Target, a DUF3168 domain-containing protein from Deferribacterales (possibly a single domain of it): MVYETARMIAGLLEATGLFRQVFIHGGPPEKAAEEILREPGAAVIYTGEEGQPAGSALRREPVFSVVLKTLTLGRGENAMKASGDALDGVLEALRGLSPAFWRVTDLSSGGRESLYRIDLSLRLKG

Starting design, a 91-residue minibinder: SDEDEDEDDRDFRGGFYSRMSKKELKKRAMRMIDLLDPESKQMATNILEQLAKSPKGFSRRALAFFVRFLAALLRSERRDRDRRDRDRDRQ

Predicted starting complex, target first:
Amino acid sequence: MVYETARMIAGLLEATGLFRQVFIHGGPPEKAAEEILREPGAAVIYTGEEGQPAGSALRREPVFSVVLKTLTLGRGENAMKASGDALDGVLEALRGLSPAFWRVTDLSSGGRESLYRIDLSLRLKG
Amino acid sequence: SDEDEDEDDRDFRGGFYSRMSKKELKKRAMRMIDLLDPESKQMATNILEQLAKSPKGFSRRALAFFVRFLAALLRSERRDRDRRDRDRDRQ
Repeated sequence: MVYETARMIAGLLEATGLFRQVFIHGGPPEKAAEEILREPGAAVIYTGEEGQPAGSALRREPVFSVVLKTLTLGRGENAMKASGDALDGVLEALRGLSPAFWRVTDLSSGGRESLYRIDLSLRLKG
Repeated sequence: SDEDEDEDDRDFRGGFYSRMSKKELKKRAMRMIDLLDPESKQMATNILEQLAKSPKGFSRRALAFFVRFLAALLRSERRDRDRRDRDRDRQ
């Protein structure tokens, strides 16, 4: 299930048309960012999972991280708009998975590249 | 053995569904969606809508991955149903 879900996330990212490179990475997210060799690019990582009994069933809540580099146009207002538009497109595509929660973290460290991490939790049967 | 289960076993490395035509993959996906429990069906329908909006999302490759994902959901639902049946028989 984990691989198929990661592949589906990658498929949704590819479907946006926003990325020159999309791949699944074994982790951690920091190393996956180094493997993004083309901008815009994205990596999909399985970062963890919680399982809880629900009567006779098992509820699985896998967490995936999407690390993405958006096209960087410097640090001006145009660059922030381009990054925001890309993030909006990605989040819309990922709504197809009906995530239980999601969080976007800006990982840009003062450089010219725009680097973001999206964590999302899914609810799956076990 | 069920045809869907046999095809899924043959495609465990991504070979079988990758060779099907786009028309065959669409037909297979629709049948599999109909077999899902309501929560999974809604998620699968939402994914299909996102793929349909995209100029790149309706490719044969994307459909093949989607069908593999649907197969994985169906397997998970069967395991969950089997656990419930076993526990019911104990009570």

The site centers on a helical face of the target, where Met8, Leu12, Ala93 and Leu97 offer nonpolar surface bordered by Glu4, Arg7, Glu14 and Glu92. It extends to the region around Ser56 and to the chain end at Lys125 and Gly126. The binder covers it mainly with its third and fourth helices. All structures and binding outcomes here are computed, and none is measured. Each mutant is compared with the parent, the best design up to that point.

## Mutant 1: positions 69 and 77

With tyrosine in place of Phe69 and asparagine in place of Glu77, predicted binding falls far short of the parent's. In the fourth helix, Phe69 lies against target Glu4, Thr5 and Met8. Tyrosine keeps these neighbors and adds Met1, while position 77 still only grazes Lys125, which gains a salt bridge from binder Glu39. Burying a hydroxyl may be costly, but the contacts do not explain so large a loss.

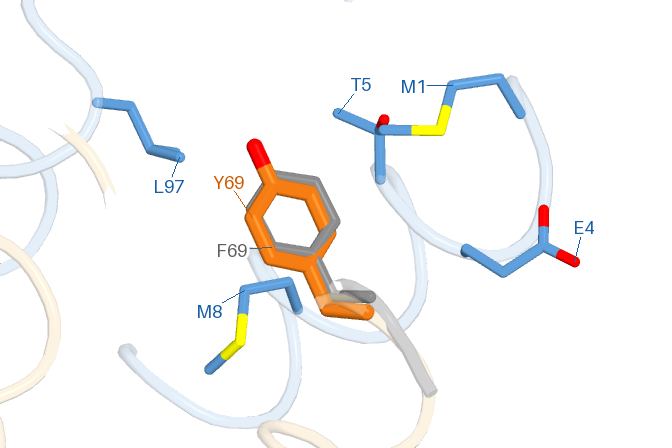
Tyrosine in place of Phe69 near target Met1, Glu4, Thr5, Met8 and Leu97, with the old side chain gray, the new one orange and target residues blue. Throughout, dashed lines are the polar contacts of just the one model drawn; a bond that most other predictions lack is treated as absent in the text.

## Mutant 2: positions 37 and 43

Glutamate in place of Asp37 and glutamine in place of Met43 decrease predicted binding. Loop residue 37 loses its salt bridge to target Lys125 despite keeping its charge. In the third helix, Met43 rests on target Leu97, which the polar glutamine only skims. Either loss could account for the result.

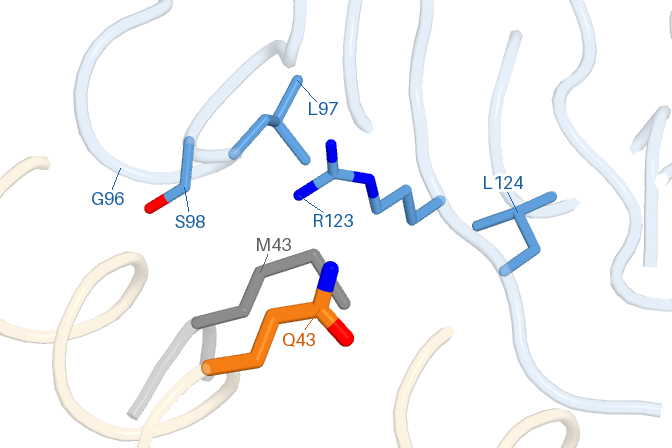
Glutamine in place of Met43, with target Gly96, Leu97, Ser98, Arg123 and Leu124.

## Mutant 3: positions 77 and 87

The mutant with lysine in place of Glu77 and threonine in place of Asp87 is predicted to bind worse. Thr87 gives up the contact with target Ser56. Lys77 brings positive charge near target Lys125, and binder Asp37 loses its salt bridge to that residue, possibly because the local charge balance shifts.

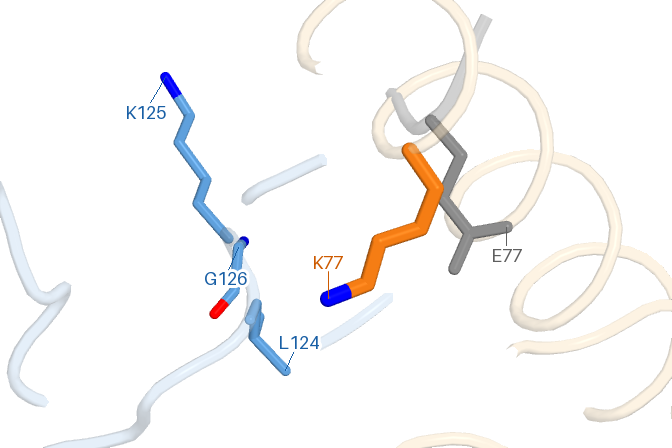
Lysine in place of Glu77, with target Leu124, Lys125 and Gly126.

## Mutant 4: positions 61 and 80

With glutamine in place of Arg61 and proline in place of Asp80, predicted affinity worsens greatly. Arg61 forms a salt bridge with target Glu14, though it sits near the like-charged Arg7, and neutral glutamine forfeits that bridge. Pro80 loses contact with target Ala57 and, lacking a backbone amide hydrogen, may also distort the fourth helix.

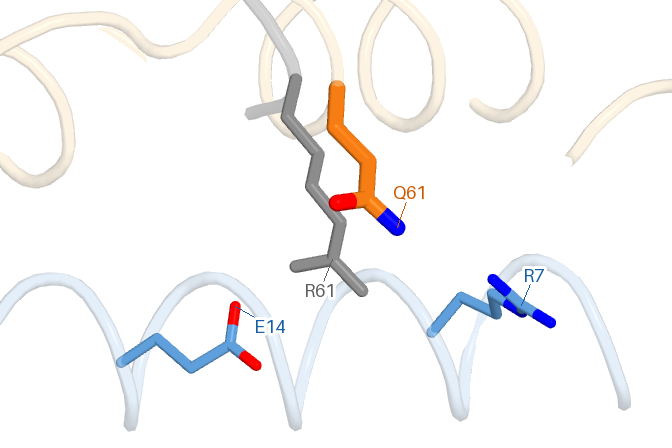
Glutamine in place of Arg61, with target Arg7 and Glu14.

## Mutant 5: positions 47 and 50

With valine in place of both Ile47 and Gln50, the modelled complex is likely far looser. In the parent's third helix, Ile47 covers target Met8, Gly96 and Leu97, and Gln50 hydrogen-bonds to Glu92. The mutant has no reliably predicted binding position, so its contacts cannot explain the loss or show that valine is unsuitable at either site.

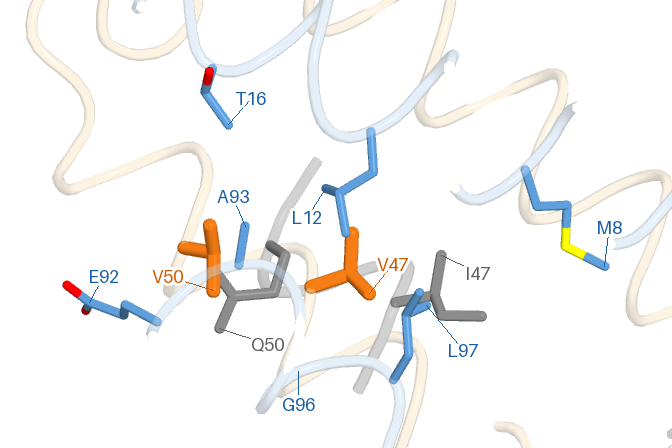
Valine in place of Ile47 and Gln50, with target Met8, Leu12, Glu92, Ala93, Gly96 and Leu97.

## Mutant 6: positions 46, 51, 83 and 87

This mutant has arginine in place of Asn46, phenylalanine in place of Leu51, glutamate in place of Arg83 and methionine in place of Asp87, and it underperforms the parent in predicted binding. Arg46 preserves the contacts with target Gly96 and Ser98, and Phe51 spreads from Leu12 onto Gly11 and Ala15. However, position 83 loses its hydrogen bond to the Gly126 backbone, position 87 leaves Ser56, and binder Arg61 parts from Glu14. These losses plausibly outweigh the wider packing.

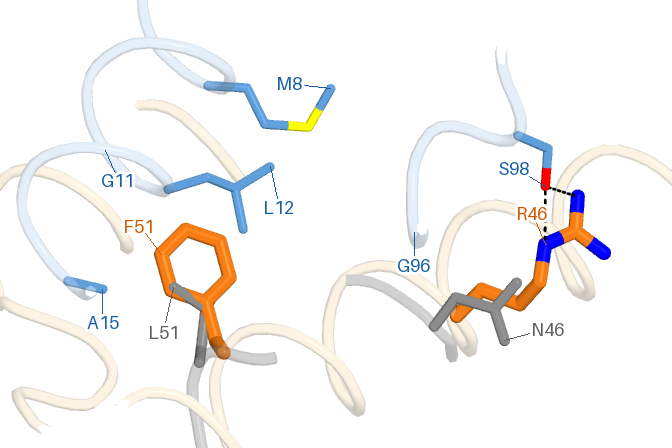
Phenylalanine in place of Leu51 and arginine in place of Asn46, with target Gly11, Leu12, Ala15, Gly96 and Ser98.

## Mutant 7: positions 66 and 84

Alanine in place of Phe66 and glutamate in place of Arg84 increase predicted binding. Ala66 still meets target Met8, so that contact needs no ring. Glu84 settles against target Ser56, which arginine only brushes. Binder Asp87 also gains a hydrogen bond to Ser56, and Met43 reaches target Leu124. The fourth helix may seat better, though neither edit is tested alone. Both carry forward in the new parent.

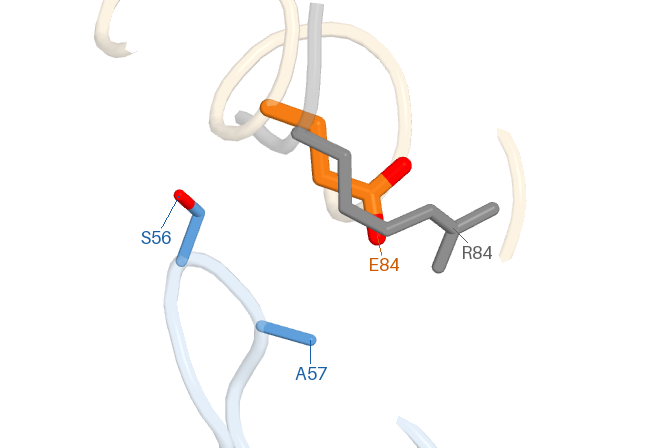
Glutamate in place of Arg84, with target Ser56 and Ala57.

## Mutant 8: positions 43 and 61

The mutant with glutamine in place of Met43 and histidine in place of Arg61 is predicted to bind far worse. Gln43 trades nonpolar contact with target Leu97 and Leu124 for a hydrogen bond to the Arg123 backbone. Histidine, shorter than arginine and mostly neutral, makes no salt bridge with Glu14. Together with mutants 2 and 4, this suggests that the methionine's packing and the arginine's charge are useful.

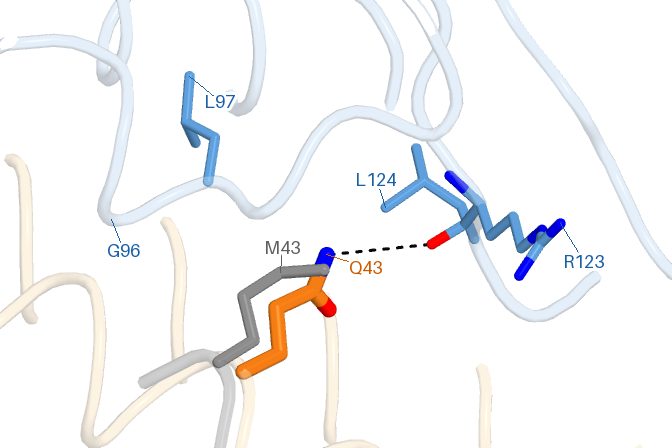
Glutamine in place of Met43, with target Gly96, Leu97, Arg123 and Leu124.

## Mutant 9: positions 68 and 77

With serine in place of Arg68 and asparagine in place of Glu77, predicted affinity worsens. Both fourth-helix positions remain marginal, 68 near target Glu4 and 77 near Lys125, so direct contacts explain little. The cost may be indirect, since binder Asp37 loses its bridge to Lys125 and Phe69 loses contact with Glu4.

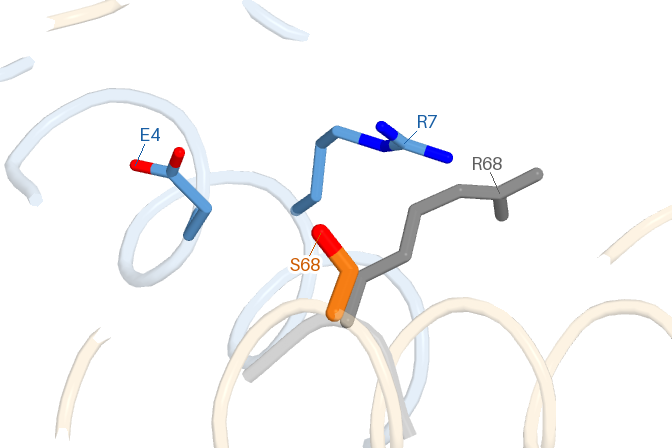
Serine in place of Arg68, with target Glu4 and Arg7.

## Mutant 10: positions 26 and 56

With glutamate in place of Lys26 and glutamine in place of Lys56, the modelled complex is likely about as tight as the parent's. Position 26, in the second helix, has no lasting contact with the target. Loop residue 56 keeps its backbone hydrogen bond to target Ala15 and stays against Ala15 and Gly17, interactions that apparently need no positive charge. The edits are not retained.

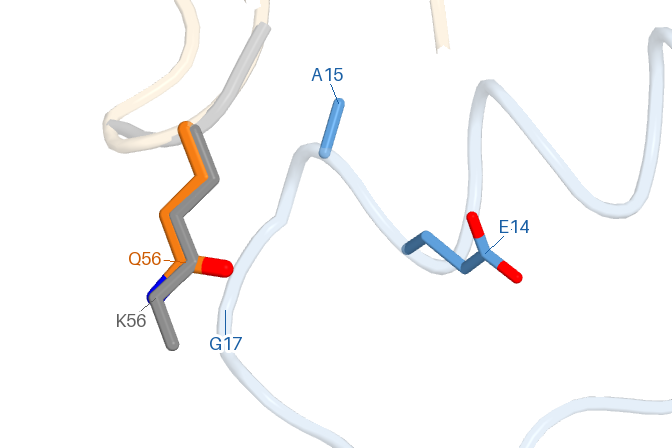
Glutamine in place of Lys56, with target Glu14, Ala15 and Gly17.

## Mutant 11: positions 7, 46, 47 and 83

This mutant has phenylalanine in place of Glu7, glutamine in place of Asn46, methionine in place of Ile47 and leucine in place of Arg83, and its predicted binding falls far below the parent's. In the parent, loop residue 7 is outside the interface, Asn46 meets target Gly96, Ile47 covers Met8, Gly96 and Leu97, and Arg83 meets Ser56. A flexible, unbranched methionine may fit the central patch poorly, but the mutant's placement is too uncertain to establish a cause.

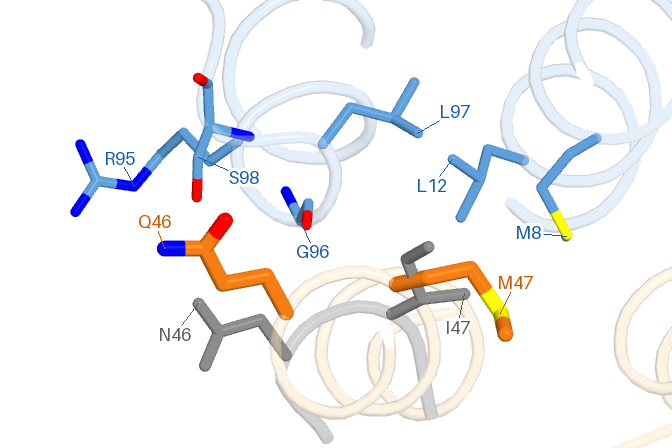
Methionine in place of Ile47 and glutamine in place of Asn46, laid onto the parent's pose, with target Met8, Leu12, Gly96, Leu97 and Ser98.

## Mutant 12: positions 65, 73, 75 and 83

Glutamate in place of Phe65, phenylalanine in place of both Leu73 and Arg83, and lysine in place of Arg75 sharply decrease predicted binding. Phe65 lies over target Arg7 and Gly11, whereas glutamate leaves Gly11 and brings negative charge near Glu14. Lys75 fails to keep the salt bridge to Glu4, and binder Lys56 loses its hold on Ala15. Phe73 newly reaches target Leu124 and Lys125, and Phe83 reaches Ala57, but this added packing does not appear to compensate.

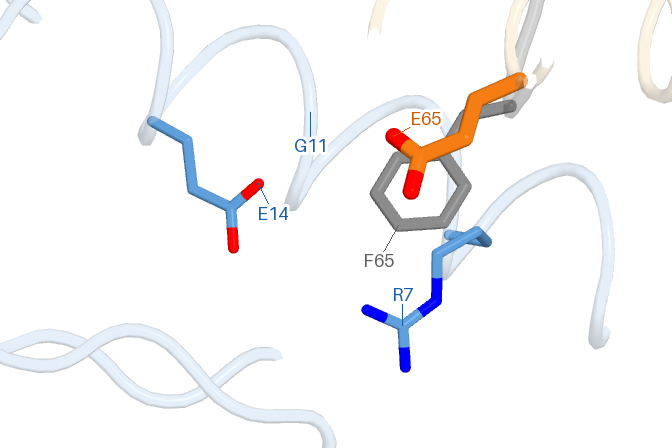
Glutamate in place of Phe65, with target Arg7, Gly11 and Glu14.

## Mutant 13: positions 50 and 67

The mutant with valine in place of Gln50 and alanine in place of Val67 is predicted to bind better. In this parent, Gln50 lies against target Leu12, and valine covers both Leu12 and Ala93, a nonpolar surface that probably suits it. Binder Phe69 also reaches Leu97, although Lys53 loses its salt bridge to Glu92. Position 67 stays out of the interface, but an indirect effect cannot be excluded. Both edits enter the parent.

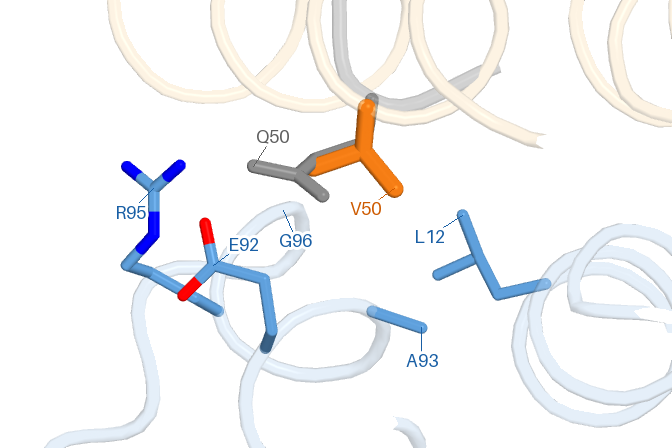
Valine in place of Gln50, with target Leu12, Glu92, Ala93 and Gly96.

## Mutant 14: positions 12, 61, 65 and 69

With glutamine in place of Phe12, asparagine in place of Arg61, tryptophan in place of Phe65 and arginine in place of Phe69, predicted affinity worsens greatly. No dependable bound arrangement emerges. Loop residue 12 is outside the parent's interface, but the other edits remove the charge paired with target Glu14, enlarge the ring over Gly11 and put a charge where Phe69 meets Met1, Met8 and Leu97. Any of these could be disruptive.

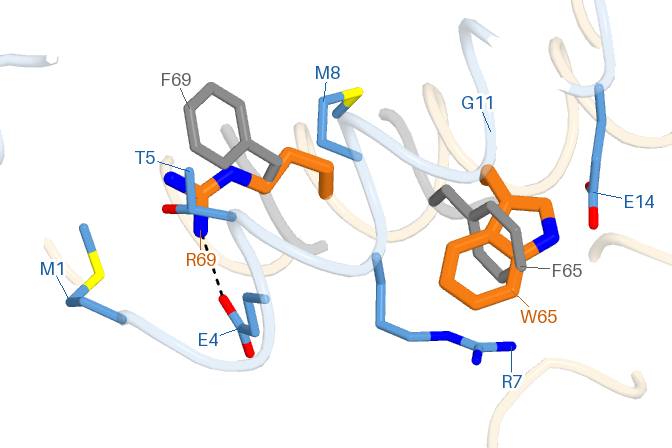
Arginine in place of Phe69 and tryptophan in place of Phe65, with target Met1, Glu4, Thr5, Arg7, Met8 and Gly11.

## Mutant 15: positions 77 and 84

With serine in place of Glu77 and aspartate in place of Glu84, the modelled complex is likely looser. Aspartate keeps the charge but seems too short to reach target Ser56. Ser77 remains at the fringe of Lys125, and binder Asp37 again loses its bridge there. The hydrogen bond to the target's Gly126 backbone passes from binder Arg79 to Asp80.

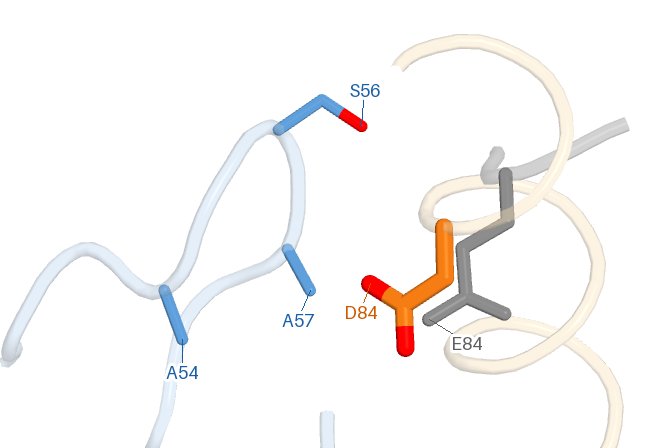
Aspartate in place of Glu84, with target Ala54, Ser56 and Ala57.

## Mutant 16: positions 79 and 87

With glutamine in place of Arg79 and asparagine in place of Asp87, the mutant underperforms the parent in predicted binding. Gln79 avoids the like charge of target Arg60 but loses the hydrogen bond to Gly126. Asn87 touches Ser56 without hydrogen-bonding to it. Binder Ser76, Asp80 and Glu84 also shed contacts, suggesting that this end of the helix loosens as a unit.

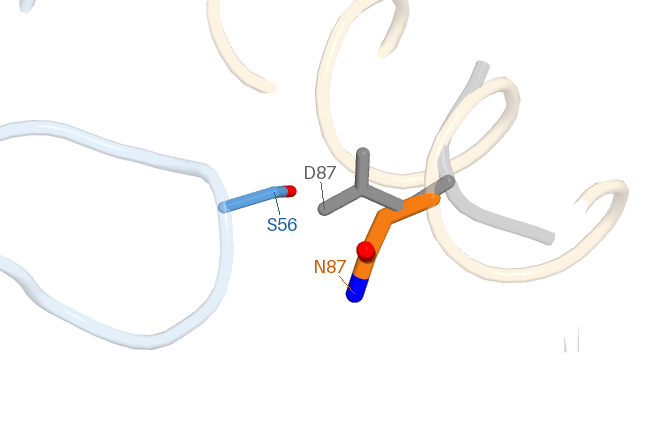
Asparagine in place of Asp87, with target Ser56.

## Mutant 17: positions 22, 46, 47 and 68

Arginine in place of Lys22, glycine in place of Asn46, valine in place of Ile47 and glutamate in place of Arg68 increase predicted binding. Position 22, in the second helix, remains outside the interface. Gly46 gives up a hydrogen bond to target Ser98, but Val47 keeps Met8 and Leu97 covered and gains a backbone hydrogen bond with Gly96, perhaps because smaller residues allow a closer approach. Glu68 forms a salt bridge with target Arg7, and binder Arg61 no longer crowds that like charge.

No single edit can be credited, and all four are kept. The valines at 47 and 50 that fare poorly in mutant 5 are now both present, so their effect appears to depend on the surrounding sequence.

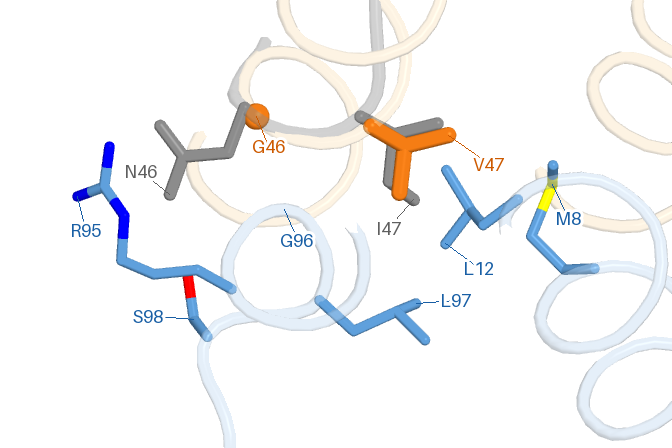
Valine in place of Ile47 and glycine in place of Asn46, with target Met8, Leu12, Gly96, Leu97 and Ser98.

## Final design and target preferences

Mutant 17 is the best design overall, with a confidently modelled interface and predicted binding far better than that of the starting design. It carries Arg22, Gly46, Val47, Val50, Ala66, Ala67, Glu68 and Glu84.

Final sequence: SDEDEDEDDRDFRGGFYSRMSRKELKKRAMRMIDLLDPESKQMATGVLEVLAKSPKGFSRRALAFAAEFLAALLRSERRDRDREDRDRDRQ

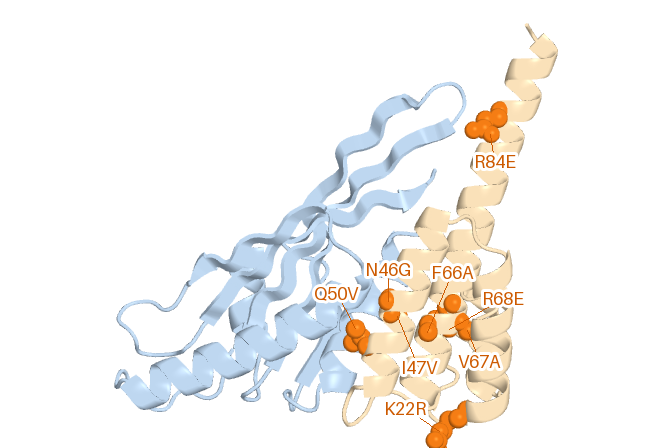
The final complex, with the target pale blue, the binder pale orange and the side chains that differ from the start as orange spheres.

The predictions favor a compact nonpolar center, though every preference is inferred from combined edits. Binder Met43, Val47, Val50, Leu51, Ala66 and Phe69 cover target Met8, Leu12, Ala93, Leu97 and Leu124, with Phe65 over Arg7 and Gly11. Small side chains serve at 46, 47, 50 and 66, while designs with polar replacements at 43, 65 or 69 consistently fare worse.

At the rim, the predictions favor complementary charges of suitable length: binder Arg61 for target Glu14, Glu68 for Arg7, Arg75 for Glu4 and Asp37 for Lys125. Further along the fourth helix, they favor Arg79 and Asp80 for backbone hydrogen bonds at Gly126 and Leu58, and Glu84 and Asp87 beside Ser56. Changes to avoid include neutralizing Arg61, shortening Glu84, putting proline in this helix and replacing Glu77, which seems to matter despite little direct contact.